Mutations in a nanobody designed against a pyridoxamine 5'-phosphate oxidase domain protein

The target was a pyridoxamine 5'-phosphate oxidase putative domain-containing protein from Paracoccaceae.

Target sequence: MPPSLVRFLSRPVMIILGSVDATARPEIARAVGASVDPQTGVIELVVSRWQWPATIANIGASGRIAATFSRPADYETYQIKGRATWREAGAADHEIARAYCRDMLAALMELGMAPGLIAHWQSDRDLVVISLTPDQVFIQTPGPMAGQRIGGTA

Starting nanobody (VHH), numbered sequentially like the target: QVQLVESGGGLVQPGGSLRLSCAASGSISEFNLRGWYRQAPGKQRELVAHINDFGRTKYADSVKGRFTISRDNAKNTVYLQMNSLKPEDTAVYYCNEWSLLGLASGSNDFDEFSSWGQGTQVTVSS

All structures, and all effects on binding, were computational estimates rather than measurements.

1. The first candidate carried F31→V and W98→I. Binder F31 (CDR1) had packed against target M14, M113 and W121, while W98 (CDR3) lay against Y75, T77 and P142 and hydrogen-bonded to the Q140 backbone. Compared with the starting design, the initial baseline, the pair was predicted to reduce affinity sharply. No reliable bound structure emerged. Smaller aliphatic side chains probably could not replace the broad aromatic surfaces, though neither mutation was tested alone.

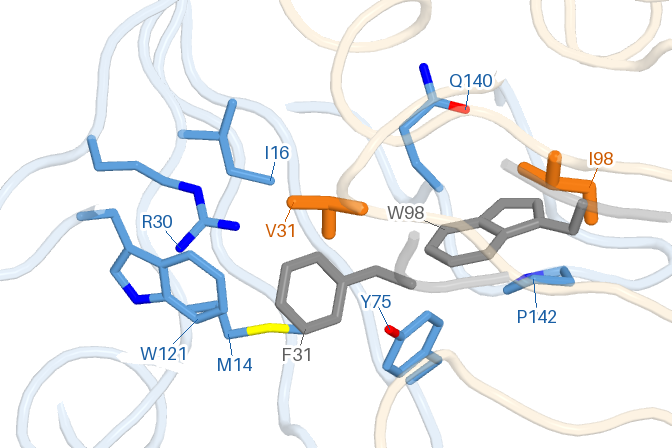
F31→V and W98→I near target M14, Y75, W121 and P142, with old side chains in gray, new ones in orange and target residues in blue. The close-ups each come from a single predicted structure, whose polar contacts are dashed; the text counts only contacts that most of the models share.

2. E30→L (CDR1) was combined with W98→Y. Binder E30 had rested against target W121, and W98 against Y75, T77 and P142. After these mutations, predicted affinity was lower, and the binder could not be placed with confidence. Tyrosine is aromatic but may not reproduce the reach and hydrogen bond of the indole ring; L30 may also have contributed.

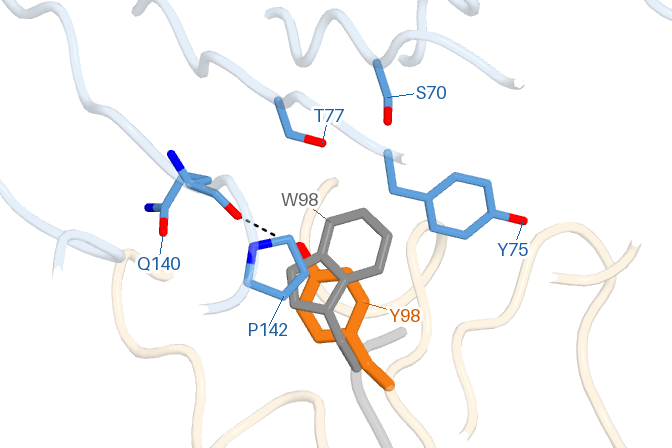
W98→Y with target Y75, T77, Q140 and P142.

3. This candidate carried R56→Y (CDR2) and F113→Y (CDR3). Binder R56 had packed against target L111, and F113 only grazed Q140. Modelled binding showed a large gain, and the candidate became the baseline. Y56 touched target A73 as well as L111, Y113 remained marginal, and binder F31 lost contact with target M113. An aromatic ring plausibly suited this nonpolar patch better than a charged arginine, but the mutations' shares were not separated.

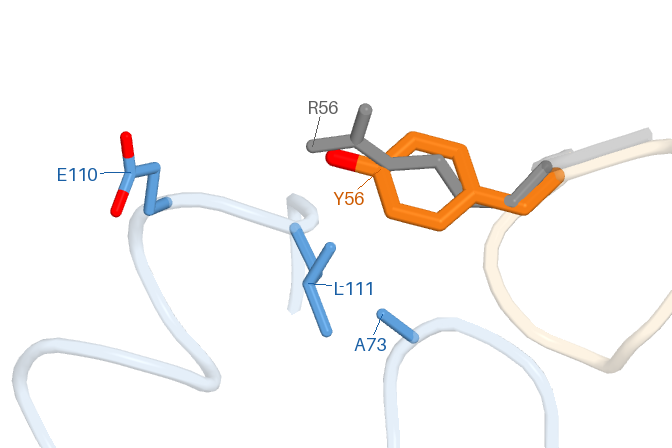
R56→Y with target A73, E110 and L111.

4. D53→F and F54→L altered CDR2. Binder D53 had hydrogen-bonded to target Y75, and F54 had covered P72, Y75, L108, L111 and M113. Predicted binding was far worse than that of the baseline. F53 packed against target Y75 and M113 without the hydrogen bond, and L54 retained only L111 and M113. Losing both a polar anchor and a wide ring apparently outweighed new contacts elsewhere.

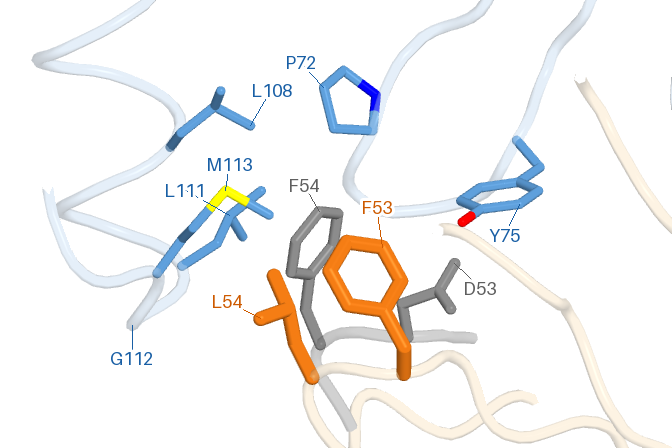
D53→F and F54→L with target P72, Y75, L111 and M113.

5. N52→M (CDR2) was paired with S105→V (CDR3). Binder N52 had hydrogen-bonded to the backbone of target P72 and A73 and touched Y75; S105 brushed P26 and I28. The pair was predicted to reduce affinity relative to the baseline. M52 packed against target A73, D74 and Y75 without hydrogen bonding, and V105 stayed peripheral. Binder F54 lost target P72 and L108, and Y56 lost A73, suggesting that the longer side chain displaced its neighbors.

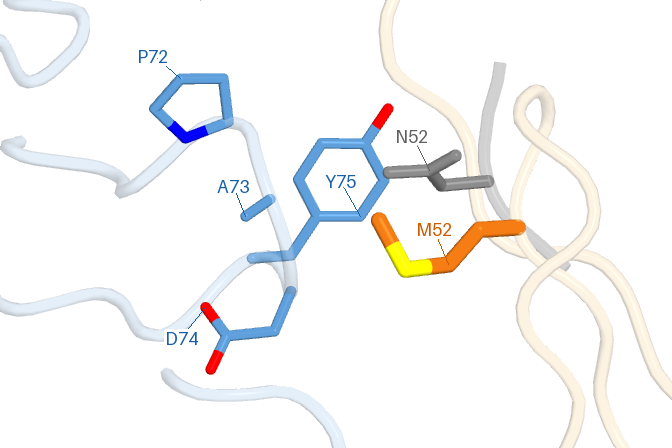
N52→M with target P72, A73, D74 and Y75.

6. N52→L was combined with L101→I (CDR3). Binder N52 had engaged target P72, A73 and Y75, and L101 had packed against I16. After these mutations, computed affinity was much lower, with no dependable model of the complex. Leucine may have fitted poorly against the target backbone, or isoleucine's branching may have disturbed CDR3; without a structure, the cause remained open.

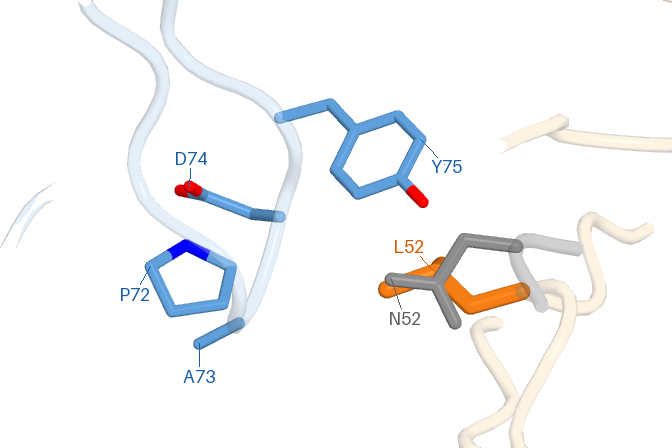
N52→L with target P72, A73, D74 and Y75.

7. D53→I alone replaced the binder aspartate that had hydrogen-bonded to target Y75. The predicted result was a loss of binding relative to the baseline. I53 made no stable target contact, and binder F54 lost target P72. Gains elsewhere, including a bond from the binder E30 backbone to target Y75, did not compensate. Position 53 therefore appeared to need a polar partner for the tyrosine.

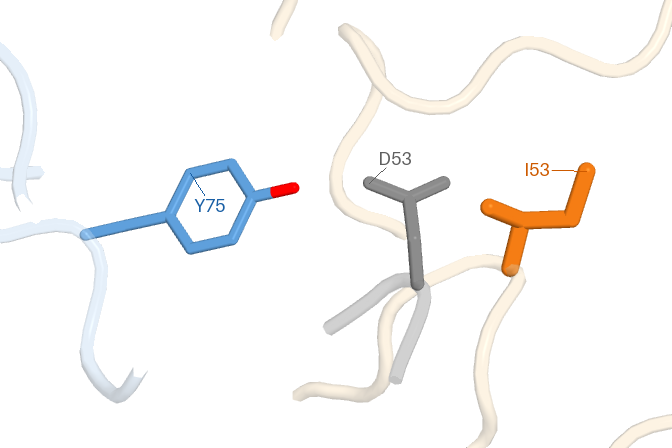
D53→I with target Y75.

8. L103→M and N108→I changed CDR3. Binder L103 had packed against target Q140 and hydrogen-bonded through its backbone to Q79; N108 lay loosely near Q79, K81, F138 and Q140. Modelled binding was worse than that of the baseline. M103 touched target T68 and Q140, and I108 touched F138, but the bond to Q79 disappeared. The added nonpolar contact seemingly did not repay that loss.

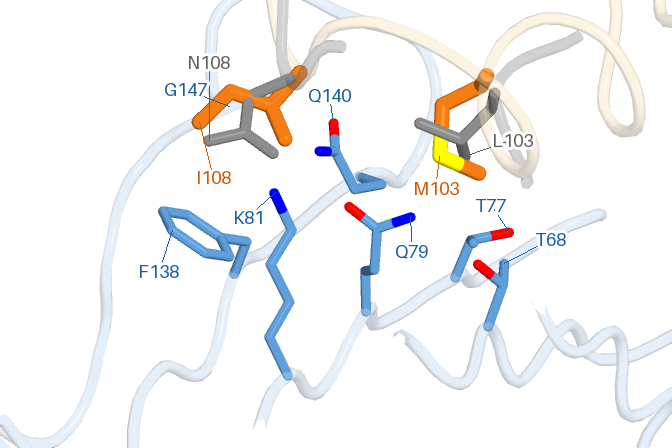
L103→M and N108→I with target T68, Q79, F138 and Q140.

9. E30→Y was paired with Y56→T. Binder E30 had barely reached target H120 and W121, whereas Y56 packed against A73 and L111. Compared with the baseline, the pair was predicted to reduce affinity. Y30 found no lasting contact. T56 touched target A73 and hydrogen-bonded to its backbone but no longer reached L111, so the new bond may have been worth less than the ring's coverage.

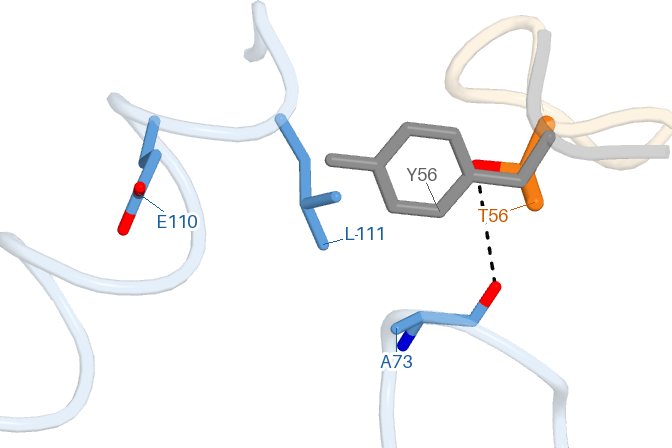
Y56→T with target A73, E110 and L111.

10. L33→A shortened a binder CDR1 residue that had packed against target Y75 and P142. After this mutation, predicted affinity was higher, and the candidate became the baseline. A33 kept only target P142, but binder F31 gained Y75 and M113, and framework Y37 hydrogen-bonded to the G143 backbone. CDR2 gave up contacts, including the bond from N52 to target P72. Removing bulk probably let the neighboring aromatic residues settle closer.

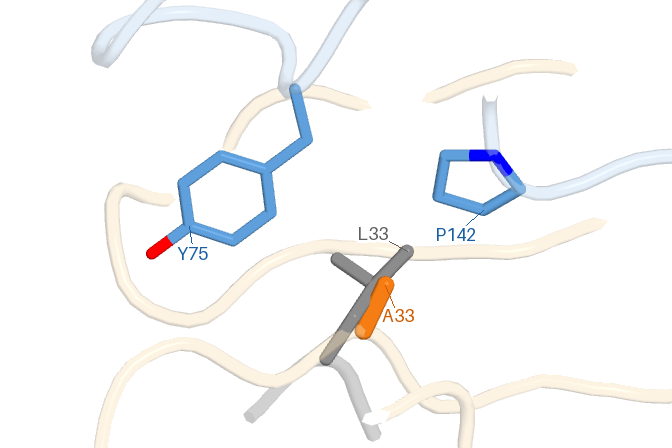
L33→A with target Y75 and P142.

11. D53→N was combined with L103→H. Binder D53 had packed against and hydrogen-bonded to target Y75; L103 touched T68 and Q140, with its backbone bonded to Q79. Computed binding showed a loss relative to the baseline. N53 kept the hydrogen bond but not the packing. H103 kept the packing but not the bond to target Q79, which the binder S107 backbone now engaged. Binder A104 moved from target I16 to I28, suggesting a CDR3 shift, although either mutation could have caused the decline.

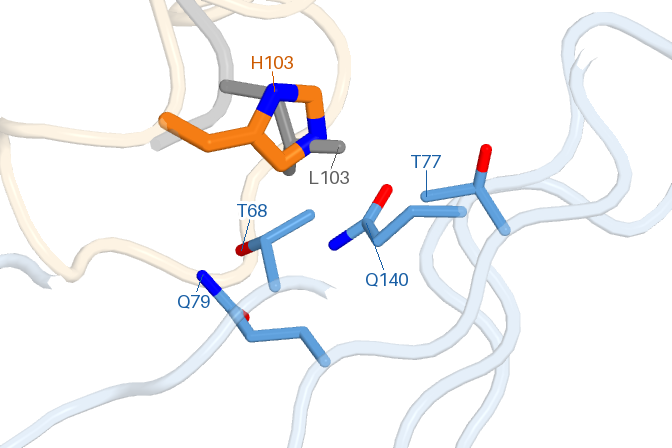
L103→H with target T68, T77, Q79 and Q140.

12. This candidate carried N52→T and G102→S (CDR3). Binder N52 had hydrogen-bonded to the target A73 backbone and touched Y75; G102 had no consistent contact. Predicted binding was better than that of the baseline, and both mutations were carried forward. T52 kept only the Y75 packing, S102 made no steady contact, and the binder S107 backbone gained a bond to target Q79. The contacts did not clearly explain the gain. Compact threonine may have fitted where methionine and leucine had not, or serine may have steadied CDR3.

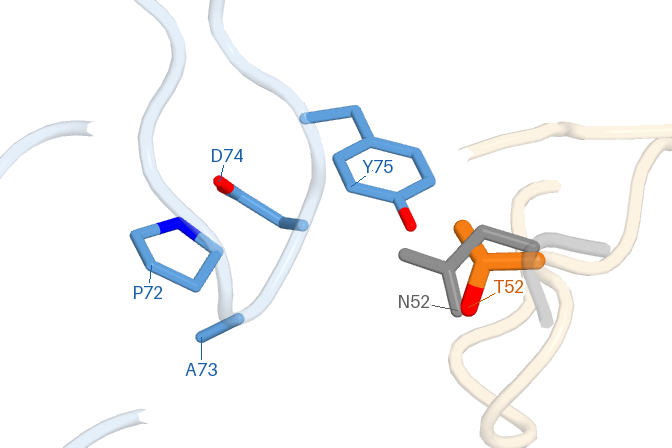
N52→T with target P72, A73, D74 and Y75.

13. E30→Y was combined with L100→T (CDR3). Binder E30 now had no stable contact, while L100 packed against target M14, I16 and S70. The pair was predicted to reduce affinity greatly relative to the baseline. Y30 reached target M113 and L117, but T100 left leucine's site and touched only Y75. Vacating that largely hydrophobic patch was the likelier cause.

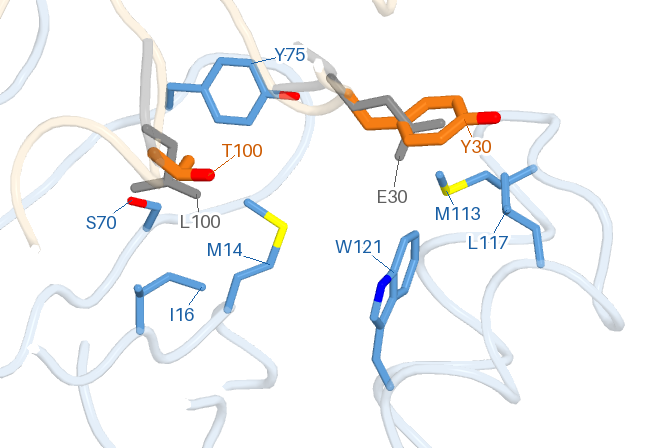
L100→T and E30→Y with target M14, I16, S70, Y75, M113 and L117.

14. F31→L was paired with F110→W (CDR3). Binder F31 had spanned target M14, Y75, M113 and W121, and F110 rested on A146. After these mutations, modelled affinity was lower. L31 only skimmed target M14, R30 and Y75, while W110 kept A146. The backbones of binder S107 and N108 lost their bonds to target Q79 and Q140, respectively. Leucine probably underfilled the phenylalanine site, though tryptophan may also have disturbed CDR3.

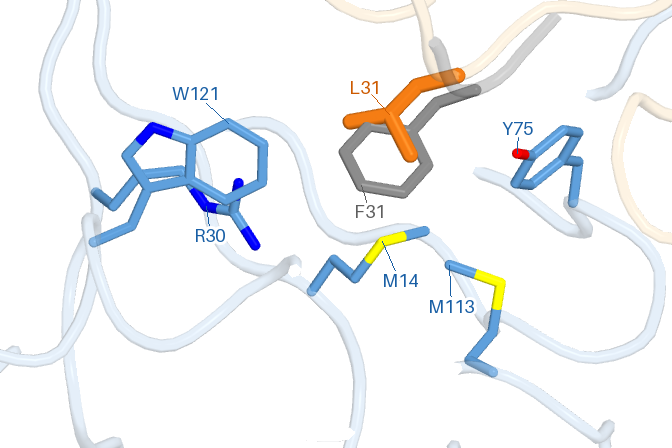
F31→L with target M14, R30, Y75, M113 and W121.

15. Y56→T was combined with L103→Y. Binder Y56 now lay against target D74, and L103 touched T68 and Q140, with a backbone bond to Q79. The predicted outcome was a loss of binding relative to the baseline. T56 kept D74 and bonded to the target A73 backbone. Y103 kept its packing and bonded to target Q140 instead of Q79. Binder W98 lost its bond to target Q140, and contacts around P142 and P144 were rearranged. The larger ring at 103 may have disrupted its surroundings, though T56 could share responsibility.

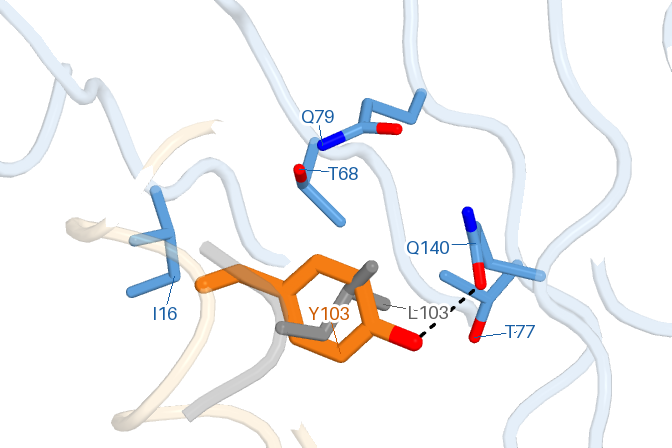
L103→Y with target T68, Q79 and Q140.

16. N108→L replaced a binder asparagine that, in this baseline, hydrogen-bonded to target K81, packed against F138 and bonded through its backbone to Q140. Computed binding was worse than that of the baseline. L108 only packed against target K81, and the backbones of binder G106 and S107 lost their bonds to K81 and Q79, respectively. The asparagine amide, which leucine lacks, seemed to hold this stretch of CDR3 against the target strand.

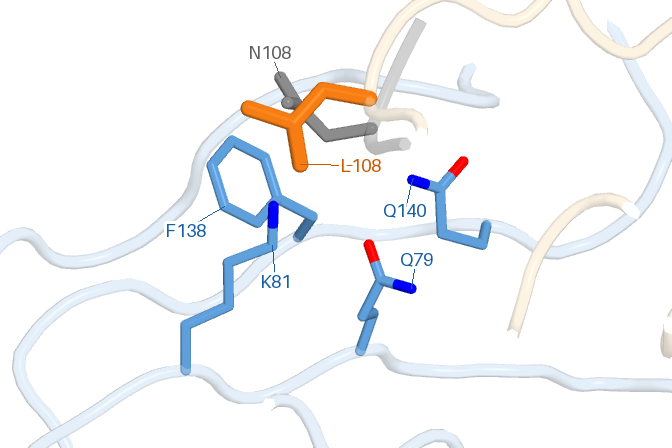
N108→L with target Q79, K81, F138 and Q140.

17. N108→W replaced the same binder asparagine, which engaged target K81, F138 and Q140. Compared with the baseline, it was predicted to reduce affinity. W108 touched only target K81, the G106 and S107 backbone bonds were again lost, and binder L103 lost target T68. Greater surface area apparently could not substitute for the hydrogen-bond network.

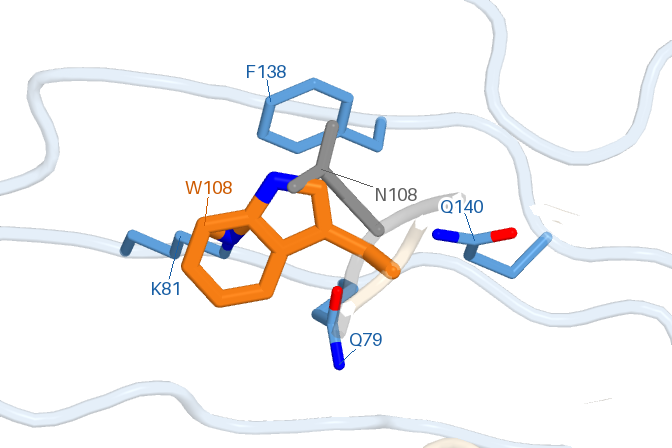
N108→W with target Q79, K81, F138 and Q140.

The best design overall was candidate 12, carrying L33→A, N52→T, R56→Y, G102→S and F113→Y. It was predicted to bind far better than the starting design, and its interface was modelled with confidence.

Final sequence: QVQLVESGGGLVQPGGSLRLSCAASGSISEFNARGWYRQAPGKQRELVAHITDFGYTKYADSVKGRFTISRDNAKNTVYLQMNSLKPEDTAVYYCNEWSLLSLASGSNDFDEYSSWGQGTQVTVSS

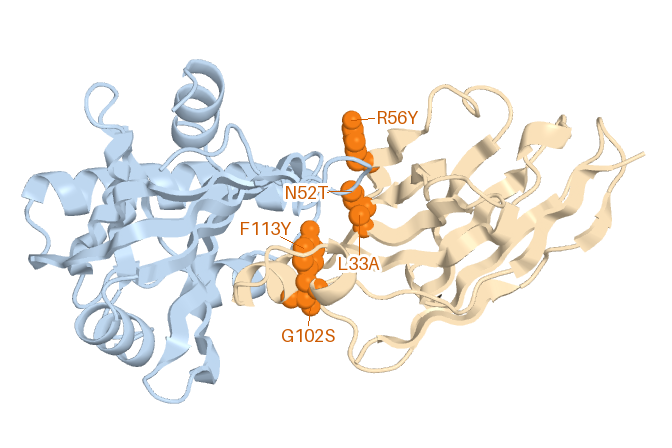
The final complex, with the target in pale blue, the binder in pale orange and side chains that differ from the start as orange spheres.

Against this target, the predictions favored broad aromatic side chains around target Y75: binder F31, which also reached M14, M113 and W121; F54, which reached A73 and L111; and W98, which reached T77, Q140 and P142. They favored leucine at binder position 100 for the M14, I16 and S70 patch, and at 103, where every replacement lost the backbone bond to target Q79. Tyrosine was preferred at 56. Apart from Y75, the target residues named here were mostly probed by paired mutations, so these preferences remained inferences.

Single mutations gave firmer support for a small alanine at binder position 33 beside target P142, aspartate at 53 bonding to target Y75, and asparagine at 108 bonding to target K81. Compact threonine at 52 was favored together with serine at 102. The predictions argued against shrinking the aromatic anchors or L100, placing larger nonpolar residues at 52, and exchanging the polar side chains at 53 and 108 for hydrophobic bulk.